The target is the bacterial toxin YdaT domain-containing protein from Burkholderiales.

Target sequence: MQVKSQKTKLALMAHYVDQWRERAGSRETVAVAIVETHVAAGFNTRAKLHFDTQGDAFTLAKNAADRIFRWLDDKTKDGNFMPPNFEDSILLAMPEDLRLGYLNEWLRLFGMAAKGLHDSSESATPSQLLPGLIKESSEATLALASLPEDPTTAQLDAADLEFAEAIEELRKGRAALQAKRKLRAVA

Starting minibinder sequence: MSRKRRREDEREYLFFKRMAQYFERRFEEYREENPGPDENDPEYKREARRYSYALRMYRYSRRRYRRQ

Predicted starting complex, target first:
């Protein structure tokens, strides 16, 4: 069996940024978010990657989008590599769900997973938690039941991803329960 | 020239209007998912700054377009 072609790290990031672009409605909106984050984090200086902030805002947005999306599309030019330190700016700017999706898909190669440090699950109600828990538990069950007797590596990876998603929903539920217990102990 | 300028100003106005609508939606979703948010949370600050920026550019471009 040939090794299934895996996306390069750059291609994987481009995939998740493209999902973001679809939500945002334009490349320029995505680029504005990335540049705002880049500048606010001090990366113009610290990462030695400069984006202009003075001048016509429309032109700045267009130029930033052209630059960023050219970096993400390495199929067309050799000399247009994304600087490694720019990855921080993209990931910091991304919606959390897309950031986690990228990080978890990439880290799977190393047998690792990522989670956010800020856990908003502690304030979630049962009605907020139940749809995700039901959906992801059902999908993990189906993935396991659908495995052939001799699954490929890709089939195992896909099933493991469904299990990781179900485990995360259970973790959220447990965090919410533990938060409620903590409040009762203080009262 | 002035017709071309007007079309460019309208394009920029609509561009920033859509951008501001997106960041407003993102900020509203963030606050619904995080009731009573910590304003010192880095994610809060990023969403708030992006919306504030887009809103300023929308208002500036709208004012510029409407003067013509």
């Amino acid at each position: 069996m040939q090794v299934k072609s895996q996306k390069t790290k750059l291609a994987l990031m481009a995939h998740y940024v493209d999902q973001w672009r679809e939500r945002a409605g334009s490349r320029e909106t995505v680029a504005v978010a990335i540049v705002e984050t880049h500048v606010a984090a001090g990366f113009n200086t610290r990462a030695k990657l400069h984006f202009d902030t003075q001048g016509d805002a429309f032109t700045l947005a267009k130029n930033a989008a052209d630059r960023i999306f050219r970096w993400l599309d390495d199929k067309t030019k050799d000399g247009n590599f994304m600087p490694p330190n720019f990855e921080d700016s993209i990931l910091l700017a991304m919606p959390e769900d897309l950031r986690l999706g990228y990080l978890n898909e990439w880290l799977r190669l190393f047998g690792m997973a990522a989670k956010g440090l800020h856990d908003s699950s502690e304030s979630a109600t049962p009605s907020q938690l139940l749809p995700g828990l039901i959906k992801e538990s059902s999908e993990a069950t189906l993935a396991l039941a659908s495995l052939p007797e001799d699954p490929t590596t890709a089939q195992l990876d896909a099933a493991d991803l469904e299990f990781a998603e179900a485990i995360e929903e259970l973790r959220k539920g447990r965090a919410a329960l533990q938060a409620k217990r903590k409040l009762r102990a203080v009262a | 020239m002035s017709r071309k300028r007007r079309r460019e100003d309208e394009r920029e106005y609509l561009f920033f209007k859509r951008m501001a609508q997106y960041f407003e939606r993102r900020f509203e979703e963030y606050r619904e998912e995080n009731p009573g948010p910590d304003e010192n949370d880095p994610e809060y600050k990023r969403e708030a700054r992006r919306y504030s920026y887009a809103l300023r550019m929308y208002r500036y471009s709208r004012r510029r377009y409407r003067r013509q």

Every structure and binding outcome here is a computed prediction, not a measurement.

We begin with Met19Arg, in the binder's first helix, where the methionine rests against the target's Thr29 and Val32. This mutant is predicted to destabilize the complex severely, and we keep the starting design as the incumbent. No reliable binding pose emerges, so there are no new contacts to inspect. A long, charged side chain probably fits poorly against this small, largely nonpolar patch.

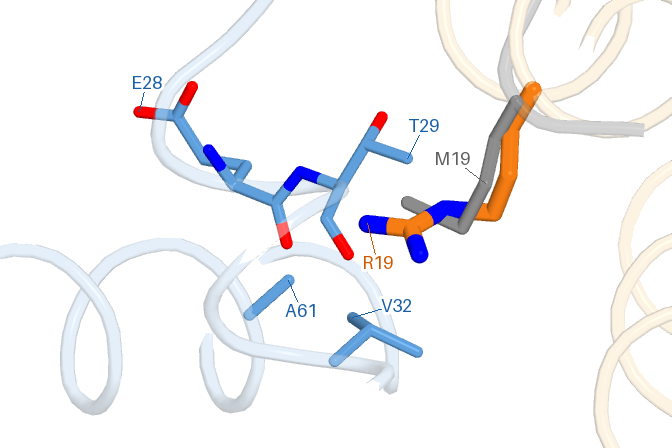
Met19Arg laid onto the earlier design's pose near target Glu28, Thr29, Val32 and Ala61, with the old side chain gray, the new one orange and target residues blue. Here and below, any dashes link polar atoms that lie close in one sampled model; some don't hold up in repeat predictions, and the text doesn't count them.

The next mutant pairs Glu43Tyr with Tyr53Val in the second helix. Glu43 has no steady partner on the target, while Tyr53 lies against its Val32. The prediction is a far less stable complex. The binder has no dependable placement, perhaps because valine cannot reach Val32 as the ring does, although either mutation could be responsible.

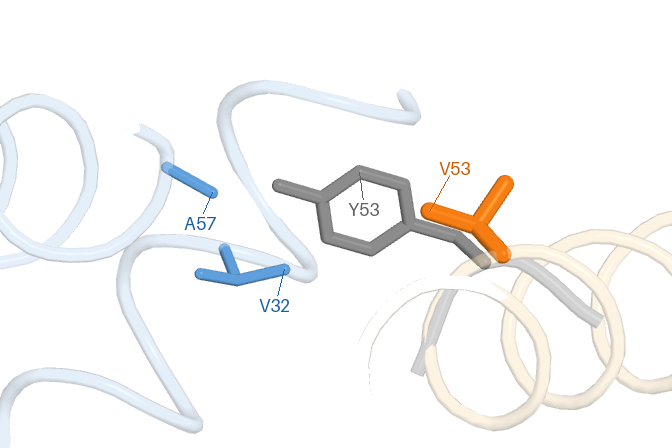
Tyr53Val, shown with target Val32 and Ala57.

Back in the first helix, we combine Phe23His and Arg26Lys. Phe23 covers the target's Thr29 and Ala33, and Arg26 leans on its Pro95. Together they are predicted to destabilize the complex greatly. The pose becomes uncertain. A more polar ring may suit that surface less well, but we cannot separate its effect from the lysine's.

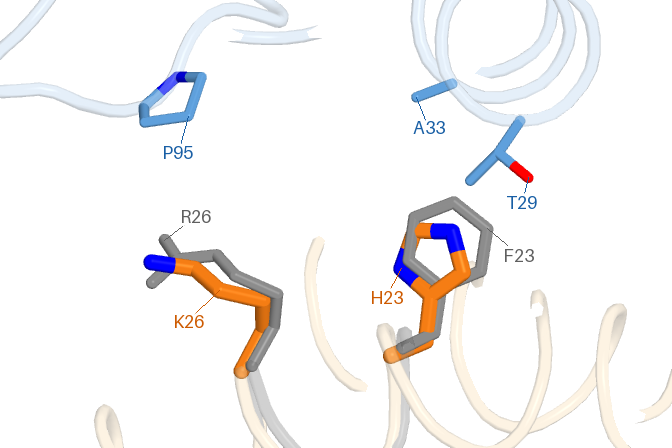
Phe23His and Arg26Lys beside target Thr29, Ala33 and Pro95.

Now take Arg26Tyr alone, replacing the arginine that touches the target's Pro95. A large loss of stability is predicted, with no convincing pose. Aromatic rings often stack well on proline, but this site may lack room for a broad, rigid group.

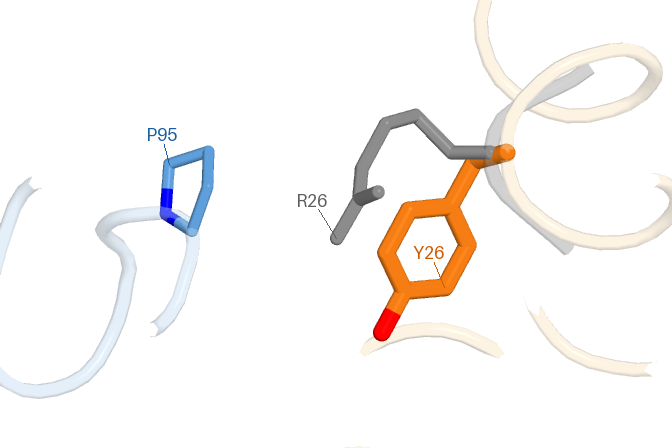
Arg26Tyr superimposed on the earlier design's pose, next to target Pro95.

Glu12Arg and Phe15Tyr come together in the first helix. Glu12 touches the target's Phe58 and sits near the like charge of Asp56, while Phe15 contacts its Glu28, Phe58 and Ala61. This pair is predicted to destabilize the complex sharply. Arg12 forms a salt bridge with Asp56 and stays against Phe58. Tyr15 keeps Glu28 and Phe58 but loses Ala61. The added hydroxyl may be unwelcome in a nonpolar space, though neither mutation is tested alone.

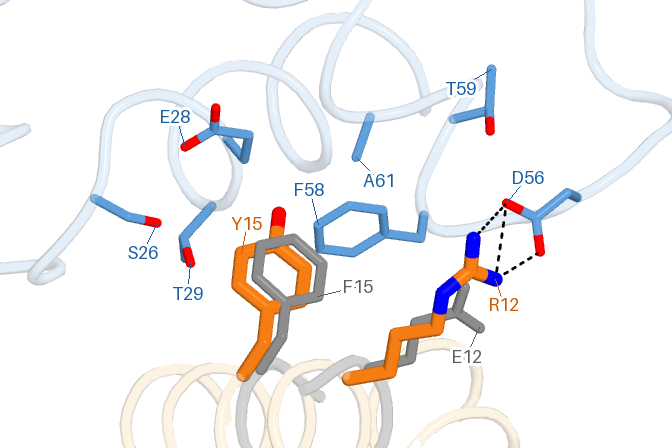
Phe15Tyr and Glu12Arg among target Ser26, Glu28, Thr29, Asp56, Phe58, Thr59 and Ala61.

In the second helix, Arg46Phe replaces a side chain that only grazes the target's Glu36, Thr37 and Leu92. The modelled complex is much less stable and has no trustworthy pose. Such light contacts do not explain so large an effect.

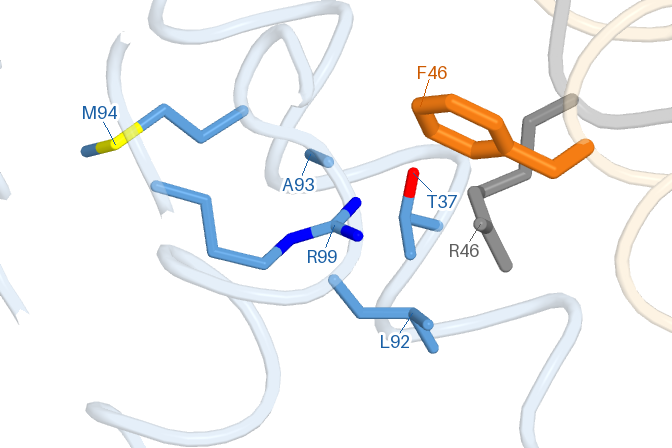
Arg46Phe with target Thr37, Leu92, Ala93, Met94 and Arg99.

With Met19Thr we return to the methionine that sits on the target's Thr29 and Val32. The mutation is predicted to stabilize the complex, and this mutant becomes the incumbent. Thr19 both touches Thr29 and hydrogen-bonds to it. The binder's Phe15 now reaches Thr29 and Val32, and its Arg49 reaches Ala40, although Phe23 loses Thr29 and Arg50 loses a salt bridge to Glu36. A short side chain with a hydroxyl seems to satisfy Thr29 while leaving space for Phe15.

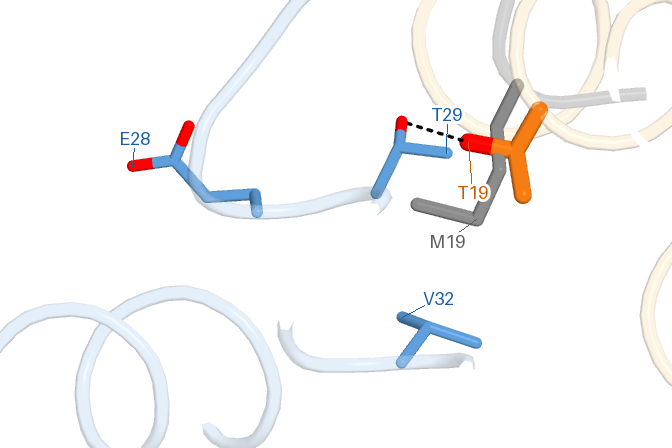
Met19Thr alongside target Glu28, Thr29 and Val32.

On that background, Phe23Tyr adds a hydroxyl to a ring now resting on the target's Val32 and Ala33. This is predicted to destabilize the complex, so Phe23 stays. The tyrosine hydrogen-bonds to the backbone of Thr29 and touches Thr29 and Ala33, but leaves Val32. The new bond apparently does not repay the lost nonpolar contact and the cost of taking a hydroxyl out of water.

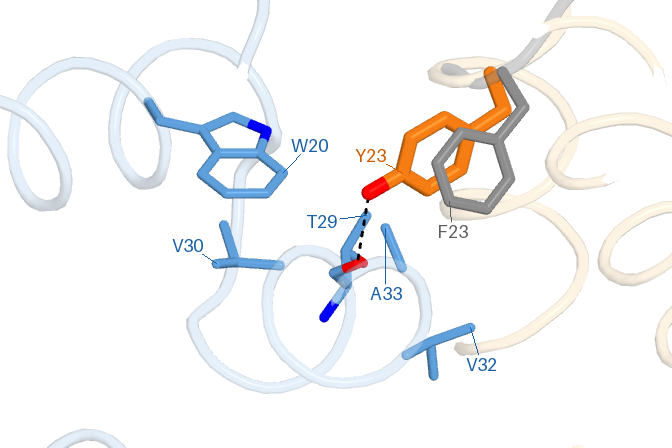
Phe23Tyr amid target Trp20, Thr29, Val30, Val32 and Ala33.

Phe16Trp enlarges a first-helix ring that, in the incumbent, contacts the target's Ala57. Here the prediction is a more stable complex, and we carry Trp16 forward with Thr19. The tryptophan keeps Ala57 and extends to Val32, so the gain probably comes from covering more hydrophobic surface.

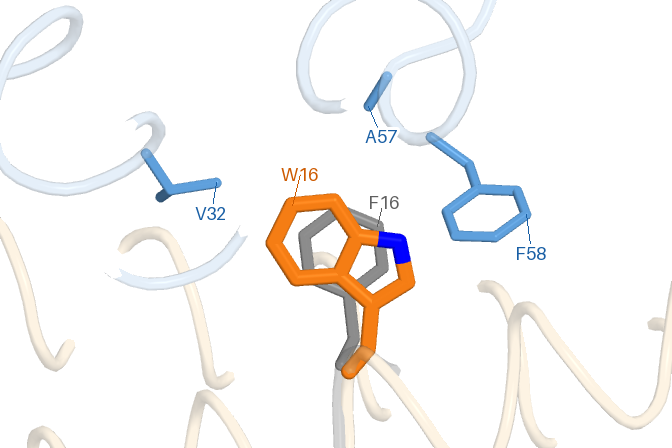
Phe16Trp near target Val32, Ala57 and Phe58.

Tyr22Phe removes a hydroxyl from the same helix. Tyr22 hydrogen-bonds to the target's Trp20 and lies against its Arg23, Ala24 and Thr29. The mutation is predicted to destabilize the complex heavily, and no clear pose survives. Since the ring is retained, the bond to Trp20 looks like an important anchor.

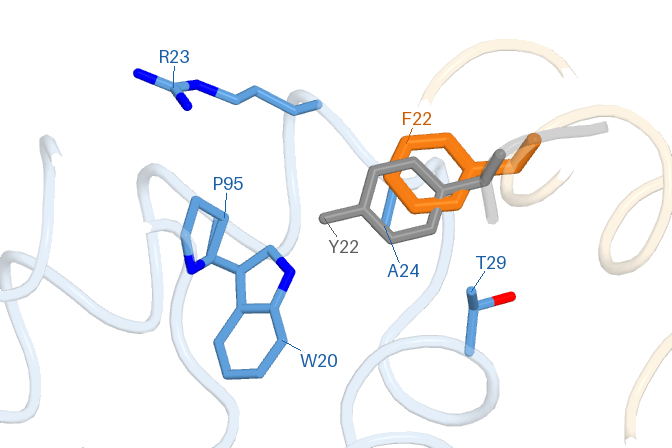
Tyr22Phe surrounded by target Trp20, Arg23, Ala24, Thr29 and Pro95.

Next comes Arg26Trp. In the incumbent, this arginine touches the target's Pro95 and hydrogen-bonds to the backbone of Ala93. Predicted stability falls steeply. As with tyrosine, the binder finds no settled position, which again suggests that a bulky ring does not fit here.

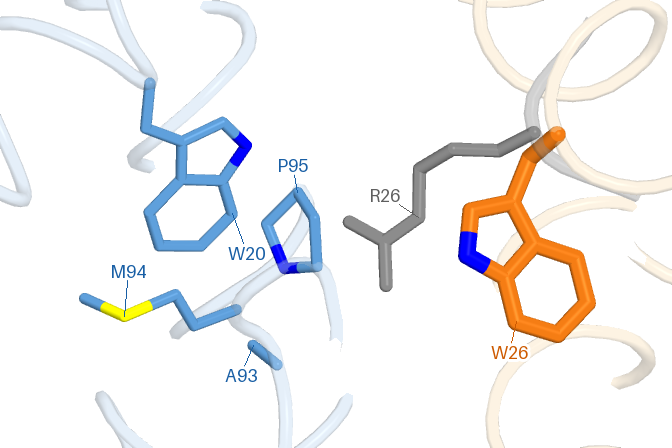
Arg26Trp laid onto the earlier design's pose, with target Trp20, Ala93, Met94 and Pro95.

Now we reverse two charges with Glu12Lys and Arg26Glu. Glu12 still sits by the target's Asp56 and Phe58, and Arg26 by its Ala93 and Pro95. The pair is predicted to stabilize the complex, and both mutations enter the incumbent. Lys12 makes a salt bridge with Asp56 and keeps Phe58, while Glu26 only brushes the target's Arg23 and Pro95.

Elsewhere, the binder's Phe23 regains Thr29, and its Arg46 hydrogen-bonds to the backbone of Leu92 while approaching the like charge of Arg99. Arg49 slips off Ala40, and Arg50 no longer presses against Ala33 and Glu36. Turning repulsion from Asp56 into attraction is a plausible reason for the gain, but Arg12 made that bridge too in a mutant that fared badly, and we cannot apportion the credit. Arg26's own contacts are evidently dispensable here.

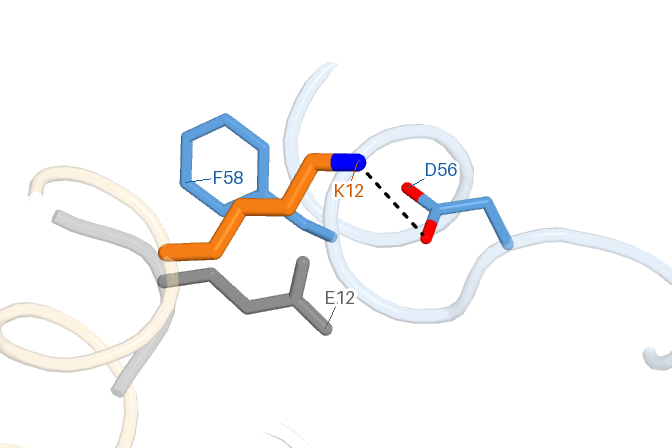
Glu12Lys with target Asp56 and Phe58.

Asn34His lies in the loop between the binder's helices, where the asparagine just skims the target's Ser120. Predicted stability is about the same, and the incumbent stands. His34 finds no lasting partner, though the binder's Arg50 picks up a contact with Ala93. The loop position is probably too peripheral to matter much.

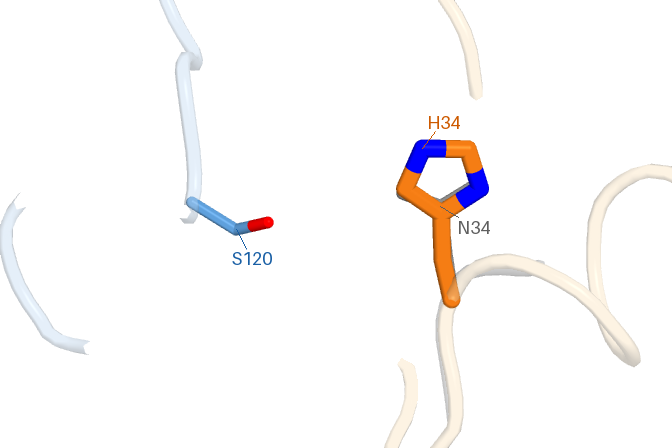
Asn34His beside target Ser120.

Arg50Glu changes a second-helix residue that hydrogen-bonds to the target's Thr37 and to the backbone of Ala93. It is predicted to destabilize the complex, and we set it aside. Glu50 keeps a bond to Thr37 and touches Ala33, but loses Ala93. The binder's Arg49 gains Ala40 while its Phe23 loses Thr29. A negative charge near the target's Glu36 may be the problem.

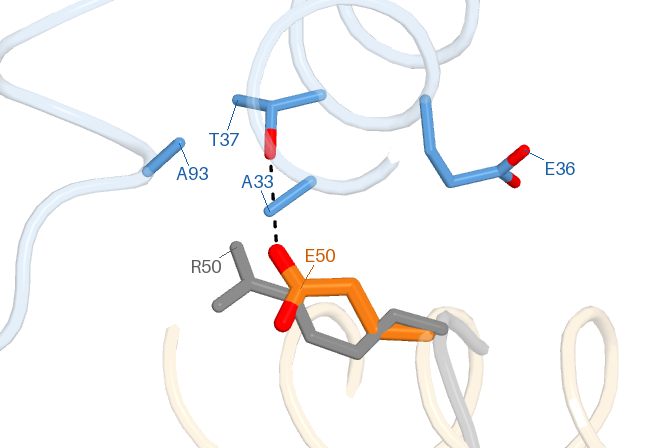
Arg50Glu with the old binder laid onto the new pose, showing target Ala33, Glu36, Thr37 and Ala93.

Arg50Ile puts a hydrocarbon side chain in place of that same partner of Thr37 and Ala93. The complex is predicted to be about as stable as before, so Arg50 remains. Isoleucine gives up the hydrogen bonds and nestles against the target's Ala33 and Glu36, while the binder's Arg49 gains Ala40 and Phe15 loses Ala61. Nonpolar contact seems to compensate, which supports the idea that glutamate's trouble is its charge.

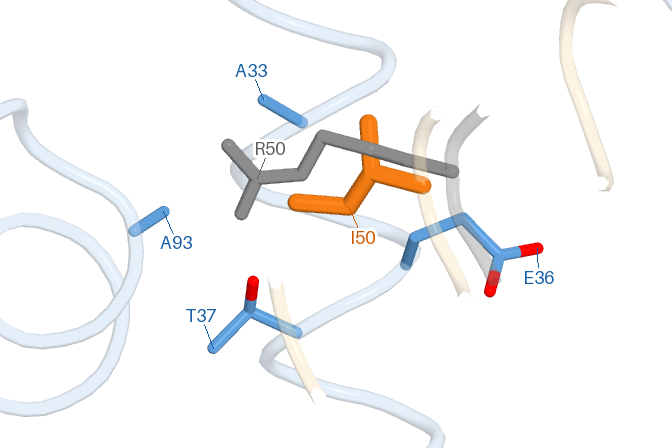
Arg50Ile facing target Ala33, Glu36, Thr37 and Ala93.

We then combine Asn34His and Arg50Ile, replacing the light touch on the target's Ser120 and the bonds to Thr37 and Ala93. Predicted stability hardly moves, and neither mutation is adopted. His34 grazes Glu96, and Ile50 again meets Ala33 and Glu36. The binder's Tyr53 gains Glu36, its Arg49 gains Ala40 but loses its salt bridge to Glu36, and Phe15 loses Ala61. These exchanges appear to cancel.

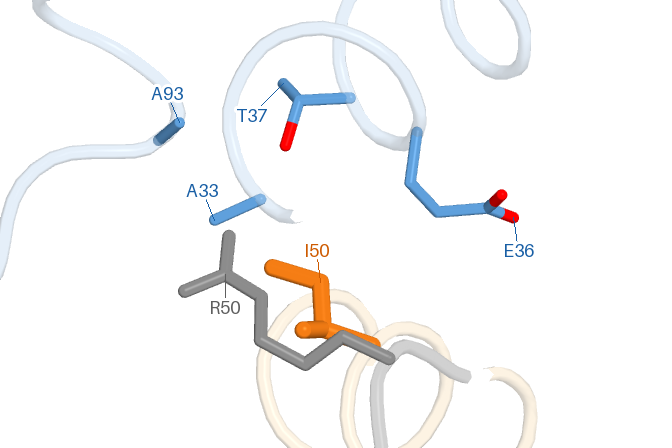
Arg50Ile in the double mutant, with target Ala33, Glu36, Thr37 and Ala93.

Met57Asn alters a second-helix residue that rests on the target's Ala57. This leaves the modelled stability essentially unchanged, and we keep methionine. Asn57 scarcely reaches Ala57, while the binder's Arg50 gains Ala33. The methionine's contact probably contributes little.

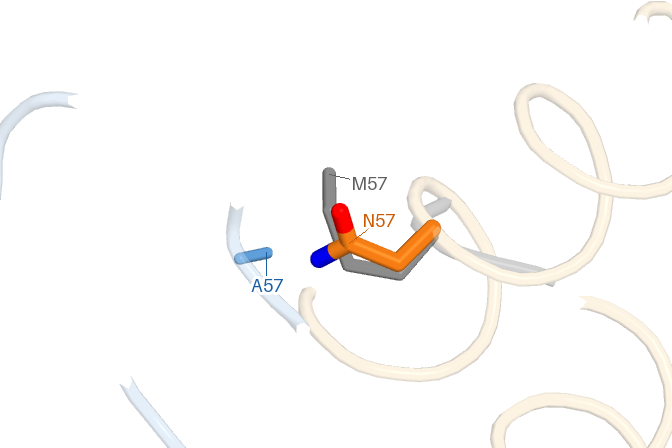
Met57Asn next to target Ala57.

Tyr30Phe removes the hydroxyl from a first-helix residue with no consistent target contact. No appreciable change in stability is predicted, and the incumbent holds. Phe30 has no steady partner either, so this hydroxyl, unlike that of Tyr22, seems to do nothing for the interface.

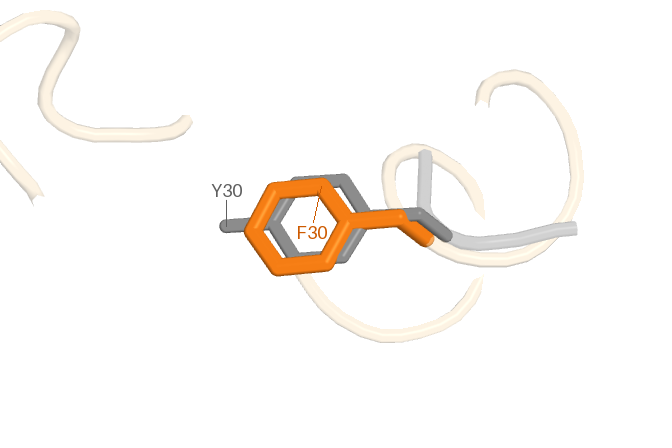
Tyr30Phe, with no target residue close enough to be drawn.

The best design therefore carries Glu12Lys, Phe16Trp, Met19Thr and Arg26Glu. It is predicted to form a far more stable complex than the starting design, with a confidently modelled interface.

Final sequence: MSRKRRREDERKYLFWKRTAQYFEREFEEYREENPGPDENDPEYKREARRYSYALRMYRYSRRRYRRQ

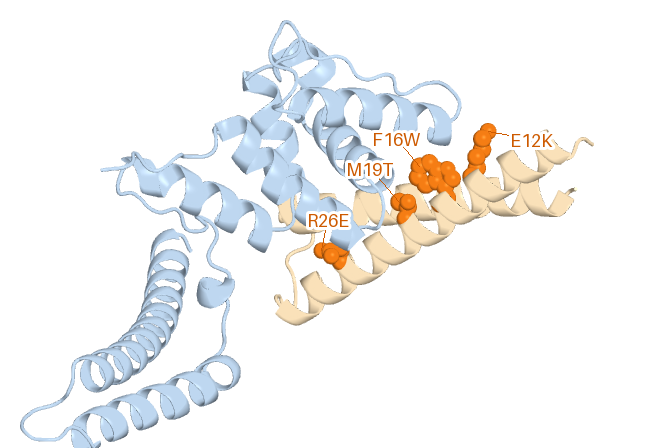
The whole final complex, with the target pale blue, the binder pale orange and the side chains that differ from the start as orange spheres.

So what does this target want? The predictions favor a first helix that covers the target's Thr29, Val32, Ala33, Ala57, Phe58 and Ala61 with aromatic rings: phenylalanine at binder positions 15 and 23, and tryptophan at 16. Among these they favor precisely placed hydroxyls, with a small threonine at 19 bonding to Thr29 and a tyrosine at 22 bonding to Trp20. Lysine at 12, facing Asp56, is favored together with glutamate at 26.

On the second helix, the predictions favor keeping Arg46 by the target's Leu92. The best design also retains Arg49 paired with Glu36 and Tyr53 on Val32, though neither is tested alone. Position 50 accepts arginine or isoleucine, and positions 30, 34 and 57 tolerate the substitutions tried. What the predictions disfavor is arginine at 19, loss of the hydroxyl at 22, an added hydroxyl at 23, bulky rings at 26 or 46, and a negative charge at 50.